The target was Gsl0810, a protein from Gloeobacter. Its binding site spread across a helix, a strand and the adjoining loops, where hydrophobic side chains lay among several arginines.

Target sequence: MKVLWRRSAIEDLDVAREYLQSRNPAAARRVIDRIEEATRRLAVMPYLGKTGHVEETRELVVPRTPYRLIYRIVDERLEIISVIHSAREMPEDQA

Starting minibinder, 85 residues: MSLKEMIREYIREILSDEIAALIDDALIERVVEALEKRFPNGYENASEDEVYDSIGDLLFFVLVQLQKNGDADKGIAKFLAKVNQ

Co-folded model of the target and the binder:
Amino acid sequence: MKVLWRRSAIEDLDVAREYLQSRNPAAARRVIDRIEEATRRLAVMPYLGKTGHVEETRELVVPRTPYRLIYRIVDERLEIISVIHSAREMPEDQA
Amino acid sequence: MSLKEMIREYIREILSDEIAALIDDALIERVVEALEKRFPNGYENASEDEVYDSIGDLLFFVLVQLQKNGDADKGIAKFLAKVNQ
């Protein structure tokens, strides 16, 4: 399935990358690699992630990171909507 | 926590309901056996993160083959072949 990144998700990824690189460049590389692998798995199995709080969205925890992907399946394409850091999330969904 | 309990927790917390429905108790038993081969010195000596990562990887290989051809054992074999590379 073709993967499309919404501008908001690209910005989220850039913010995450910059934050991690300033603190620990090796951790930044590992986290980015894991996000990319999670995206590749969703391209193979789009329904892997749980249904999200917003209708028609799904969420997948990125293994061994504090991040999750918010995405949807539209017109046989997978759209990555956000990359959310769990430690900065309120109990109520902010997506 | 036992390996079986960790697998059930992963399925409950990470996987969507429709994907989780593909995984019955008999398959969980086979996943346990495969993970024991992955951790020959005991999974209790590995970090919890390493065990959960292996659960996720193995289940992904299994689920892909289940959807493709209904053959969970092929998925297990592909996982074990990868970890022996």
């Amino acid at each position: 399935m073709k993967v499309l990144w919404r501008r908001s998700a690209i910005e989220d990824l850039d913010v995450a990358r910059e934050y991690l690189q300033s603190r620990n460049p090796a951790a930044a590389r590992r986290v980015i690699d894991r996000i990319e692998e999670a995206t590749r798995r969703l391209a193979v199995m789009p329904y892997l992630g749980k249904t999200g709080h917003v209708e028609e969205t799904r969420e997948l925890v990125v293994p061994r990171t504090p991040y999750r992907l918010i995405y949807r399946i539209v017109d046989e394409r997978l759209e990555i909507i956000s990359v959310i850091h769990s430690a900065r999330e309120m109990p109520e969904d902010q997506a | 926590m036992s390996l079986k309990e960790m697998i059930r927790e992963y399925i409950r917390e990470i996987l969507s309901d429709e994907i989780a429905a593909l995984i019955d108790d008999a398959l969980i038993e086979r996943v346990v056996e495969a993970l024991e081969k992955r951790f020959p010195n005991g999974y209790e000596n590995a970090s919890e993160d390493e065990v959960y990562d292996s659960i996720g990887d193995l289940l992904f290989f299994v689920l892909v083959q289940l959807q493709k051809n209904g053959d969970a054992d092929k998925g297990i074999a592909k996982f074990l072949a990868k970890v022996n590379q």

All structures and effects on binding described here were predicted by a model, and none was measured at the bench. Each round made replacements in the incumbent, the best design up to that point, and was ranked against it.

## Round 1: E18Q

E18Q left the ranking about level. In binder helix 2, E18 had formed a salt bridge with target R58, whereas the neutral glutamine leaned against target Y47. The new contact may have offset the lost charge pair. The starting design remained the incumbent.

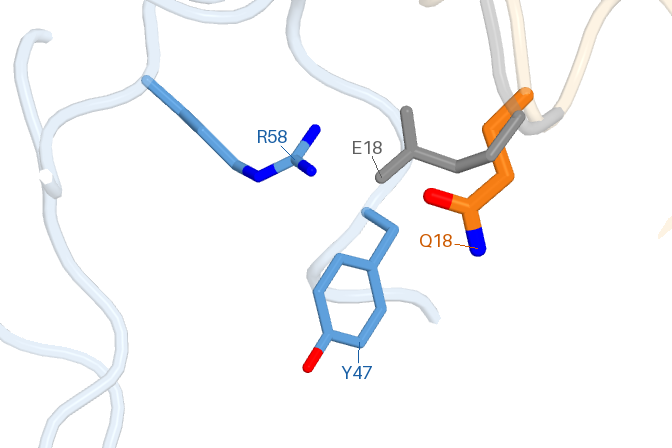
E18Q beside target Y47 and R58, with the old side chain in gray, the new one in orange and target residues in blue. Dashes in these pictures mark polar contacts in a single prediction; the text counts only contacts that most of the models share.

## Round 2: D57W

D57W ranked far lower and was dropped. D57, in binder helix 4, had paired with target R41, and with tryptophan there the model could not place the binder reliably. Lost charge, added bulk or both could have been responsible.

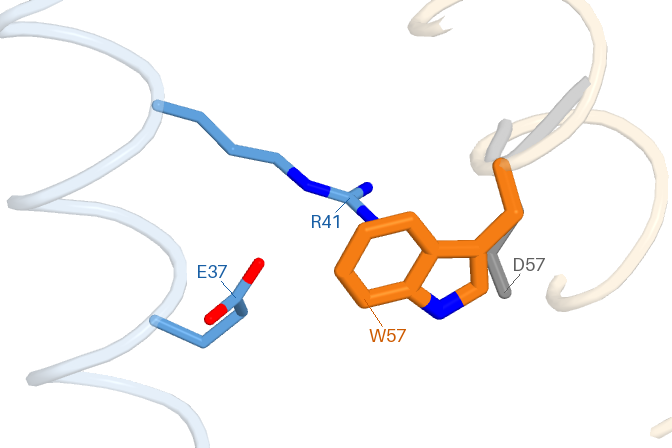
D57W laid onto the earlier pose, near target E37 and R41.

## Round 3: E18V/D57G

With E18V/D57G the design fell far below the incumbent. The pair removed the carboxylates that had bridged to target R58 and R41, and no dependable complex emerged. Since position 18 had already given up its charge without penalty, suspicion fell more on D57G, although neither replacement was isolated.

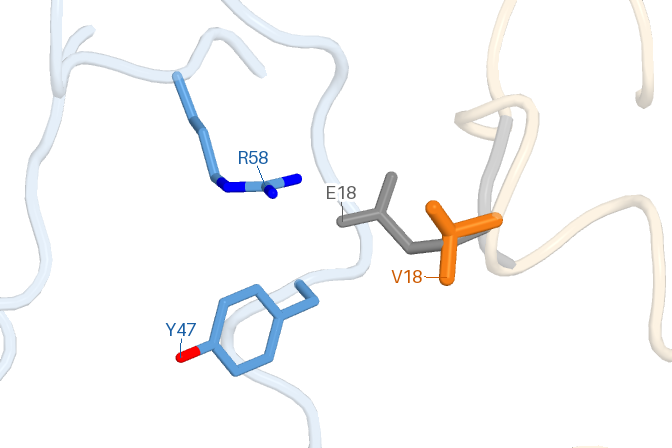
E18V laid onto the earlier pose, near target Y47 and R58.

## Round 4: L63R

L63R sent the ranking sharply down. L63 of binder helix 4 had rested against target M45, and the variant had no trustworthy binding mode. A charged side chain was presumably a poor partner for that nonpolar methionine.

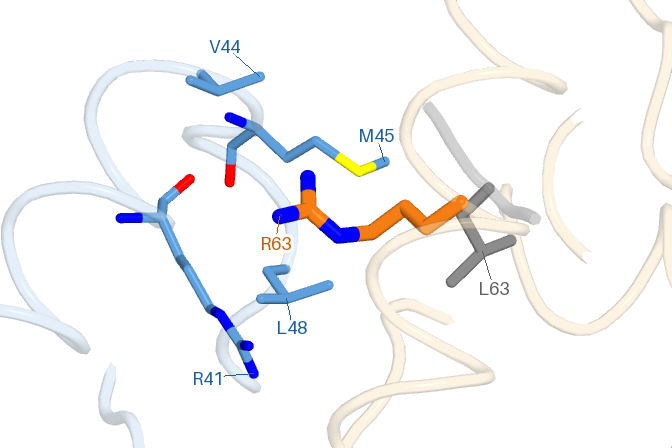
L63R superposed on the earlier pose, with target R41, V44, M45 and L48.

## Round 5: L15Y/L63E

L15Y/L63E also ranked far lower. L15, in the loop after binder helix 1, had touched target L48 and hydrogen-bonded through its backbone to target K50. The variant's placement was too uncertain to interpret. Another charge facing target M45 offered a plausible cause, but this pair could not separate it from the tyrosine.

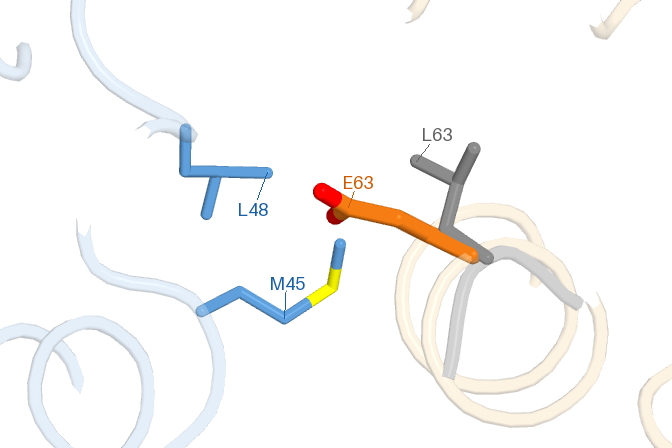
L63E superposed on the earlier pose, with target M45 and L48.

## Round 6: I19V/F60L

I19V/F60L roughly tied with the incumbent and was not kept. In binder helix 2, V19 still met target Y47 and L48, while in helix 4, L60 still covered target R41, V44 and M45. Elsewhere, binder V64 lost target M45, and binder D49 gained salt bridges to target R34 and R64. Somewhat smaller hydrophobic side chains seemed adequate at both replaced positions.

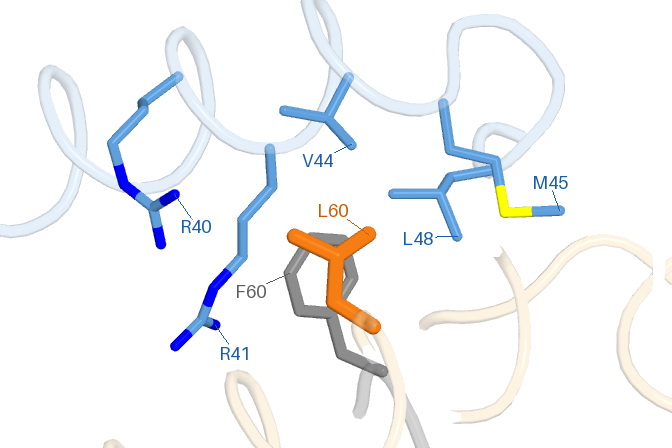
F60L among target R40, R41, V44, M45 and L48.

## Round 7: D57E/F60L

A steep drop in rank followed D57E/F60L, and the model settled on no convincing complex. F60L had been tolerated alongside I19V, which pointed toward D57E or the combination. Glutamate preserved the charge but added a methylene, so the bridge to target R41 may have depended on aspartate's shorter reach.

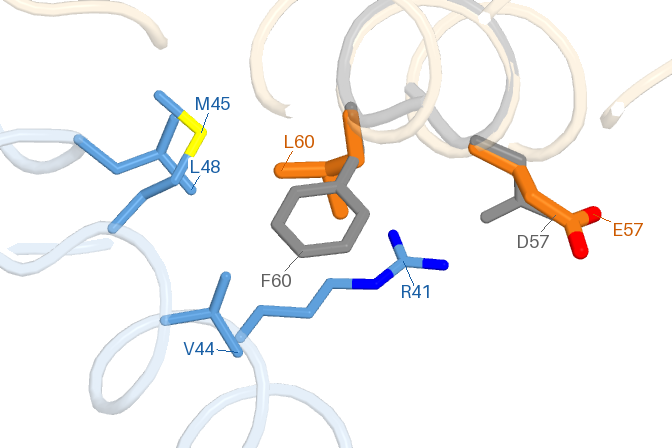
D57E/F60L laid onto the earlier pose, with target R41, V44, M45 and L48.

## Round 8: Y52W

Y52W ranked higher and became the incumbent. Y52, in binder helix 4, had made no consistent contact, but the tryptophan lay against target R64. That arginine also traded its salt bridge with binder D53 for one with binder D49. The broad indole probably gave it a better surface to rest on, a common arrangement at protein interfaces.

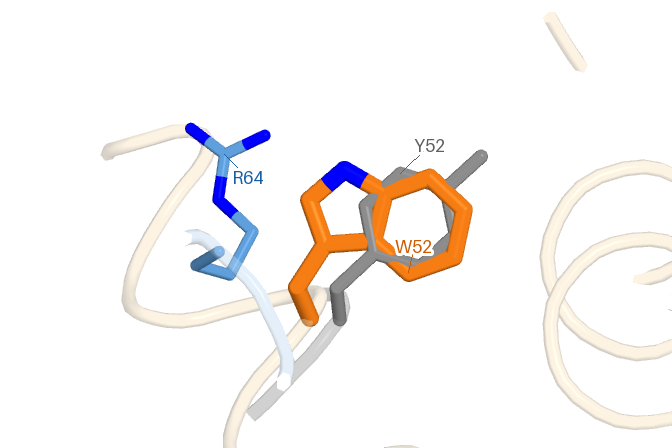
Y52W beside target R64, with the old binder laid onto the new pose.

## Round 9: I19A/L22R

I19A/L22R, both in binder helix 2, came out lower. I19 had nestled against target Y47 and L48, but alanine only grazed Y47, and position 22 had no lasting partner before or after. Binder W52 also slipped off target R64, and binder F60 off target M45. Alanine was likely too small where valine had sufficed, though R22 may have contributed.

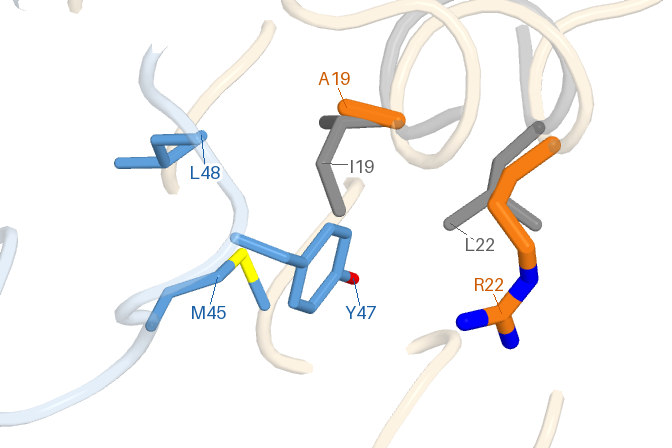
I19A/L22R with target M45, Y47 and L48.

## Round 10: A72P/K82F

The ranking hardly moved with A72P/K82F, so the incumbent stood. Neither position, both in binder helix 5, held a stable contact in the incumbent or the variant. Binder D49 and D53 picked up contacts with target R64, to no evident benefit.

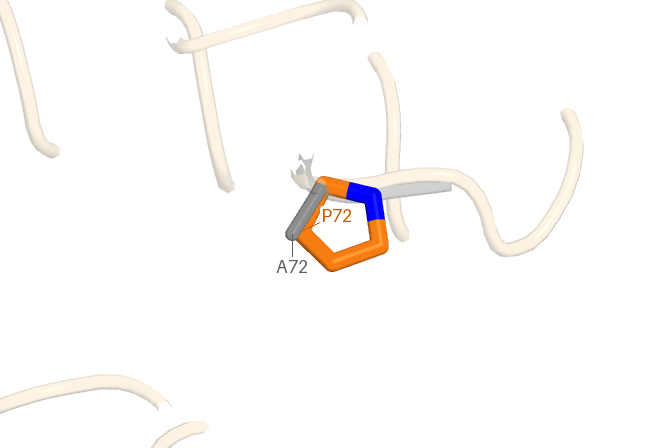
A72P, with no target residue near enough to draw.

## Round 11: Y10H/L63R

Y10H/L63R landed far below the incumbent. Y10, in binder helix 1, had lain against target P63, and binder L63 against target M45. The variant could not be docked with confidence. L63R alone had done the same, so the histidine's effect remained unknown.

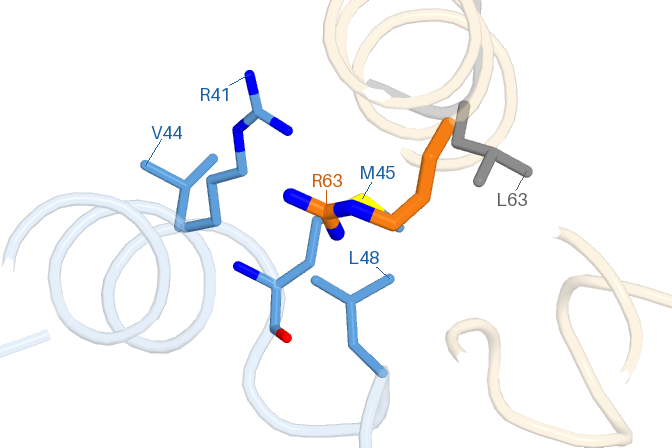
L63R overlaid on the earlier pose, near target R41, V44, M45 and L48.

## Round 12: I14Q/G56S

I14Q/G56S ranked lower. Q14, in binder helix 1, kept isoleucine's contact with target V61, and S56, in helix 4, hydrogen-bonded to target R41, which glycine had only brushed. Binder D53, however, lost a salt bridge with target R34. That loss, or a polar amide against valine, may have outweighed the new hydrogen bond.

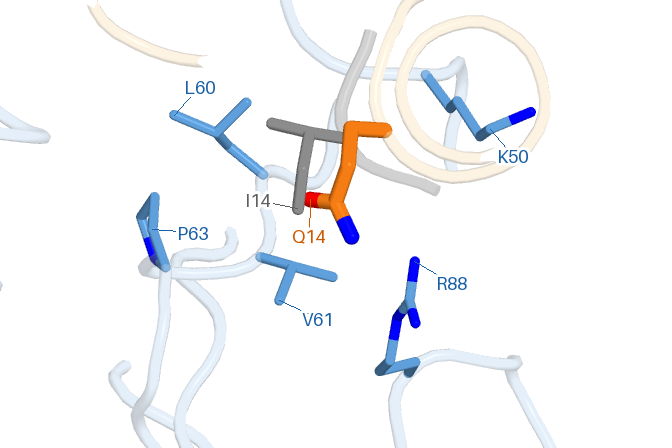
I14Q with target K50, L60, V61, P63 and R88.

## Round 13: D49W/D57E

The design moved down the ranking with D49W/D57E. In binder helix 4, D49 had bridged to target R34 and R64, whereas tryptophan merely leaned on R64. E57 scarcely met target R41, the partner of D57. Both replacements gave up charge pairing, and either could have caused the decline.

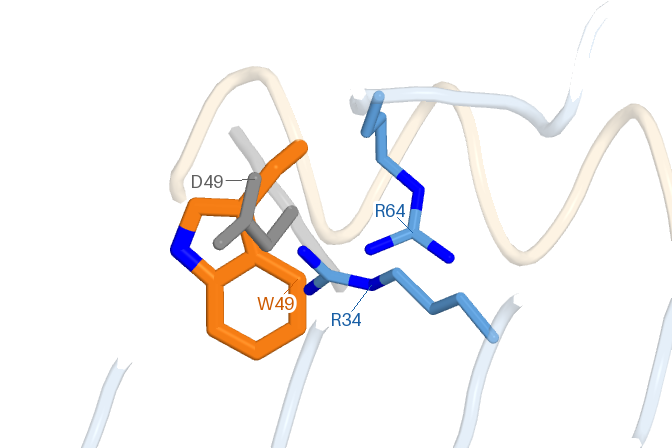
D49W beside target R34 and R64.

## Round 14: E18Q/E48Q

E18Q/E48Q placed below the incumbent. Q18 again exchanged target R58 for Y47. E48, in binder helix 4, had lain along target R64 in a salt bridge, and glutamine let go of it. Binder D49 and D53 gained contacts with R64 without rescuing the design. Because E18Q had been neutral in the starting design, E48Q was the likelier cause.

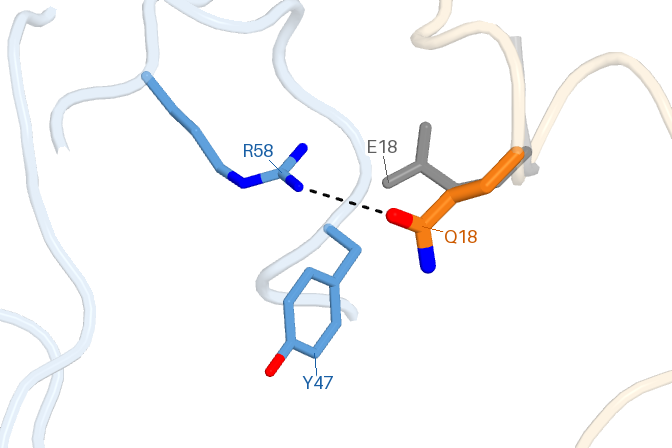
E18Q near target Y47 and R58.

## Round 15: R12Y/I14V

R12Y/I14V, both in binder helix 1, ranked higher and was carried forward with Y52W. Position 12 kept its backbone hydrogen bond to target K50. I14 had sat against target V61, while valine only skimmed target L48, K50, L60 and V61. These contacts did not explain the gain, although removing a positive charge near K50 could have helped.

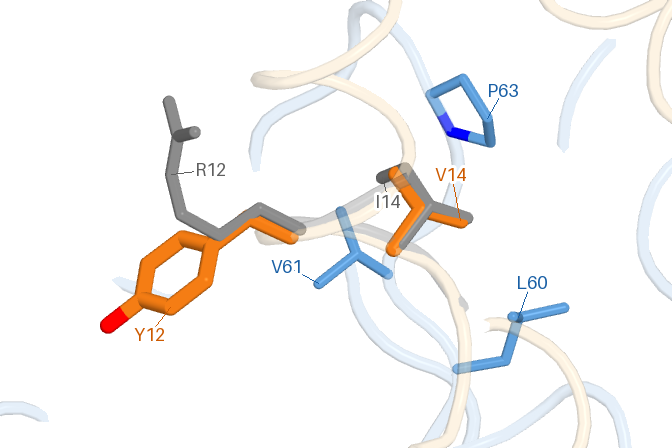
R12Y/I14V with target L60, V61 and P63.

## Round 16: Y12D/L15Y

Y12D/L15Y lifted the ranking and gave a new incumbent. Both binder positions retained their backbone hydrogen bonds to target K50. Y15 settled against target L48, a contact L15 no longer made, and binder D49 gained a salt bridge to target R34. The aromatic ring may have improved the fit, and aspartate may have suited the basic surface, but neither was tested alone. The result also made L63E the likelier culprit in round 5.

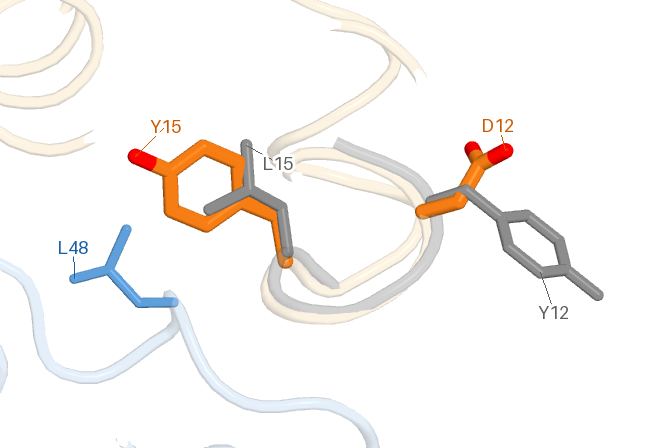
Y12D/L15Y with target L48.

## The resulting design

The best design carried R12D/I14V/L15Y/Y52W. It ranked far higher than the start, and its interface was predicted with confidence.

Final sequence: MSLKEMIREYIDEVYSDEIAALIDDALIERVVEALEKRFPNGYENASEDEVWDSIGDLLFFVLVQLQKNGDADKGIAKFLAKVNQ

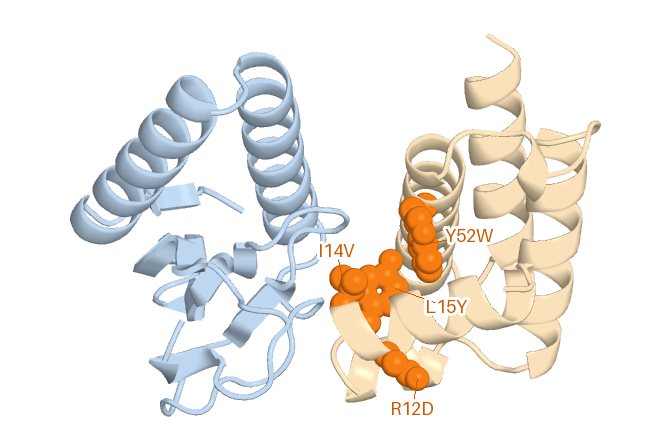
The final complex, with the target in pale blue, the binder in pale orange and side chains that differ from the start as orange spheres.

## What the target wanted

The predictions favored a hydrophobic center flanked by acidic residues. On binder helix 4, F60, L63, V64 and Q67 gathered around target M45, with leucine also tolerated at 60. Nearby, binder Y15 and I19 covered target L48, and valine appeared sufficient at 19. Binder S16 hydrogen-bonded to the backbone of target Y47 and L48, while the binder backbone at 12 and 15 held target K50 through changes of side chain. Binder Y10 and V14 lay against target P63.

Around that center, the favored binder offered aspartate at 57 to target R41, carboxylates at 48, 49 and 53 toward target R34 and R64, and tryptophan at 52 against R64. The bridge from binder E18 to target R58 seemed more dispensable. The predictions disfavored a charge at 63 and every design that replaced D57, even with glutamate. On the weaker evidence of paired replacements, they also argued against alanine at 19, glutamine at 14, and removing the acid at 48 or 49.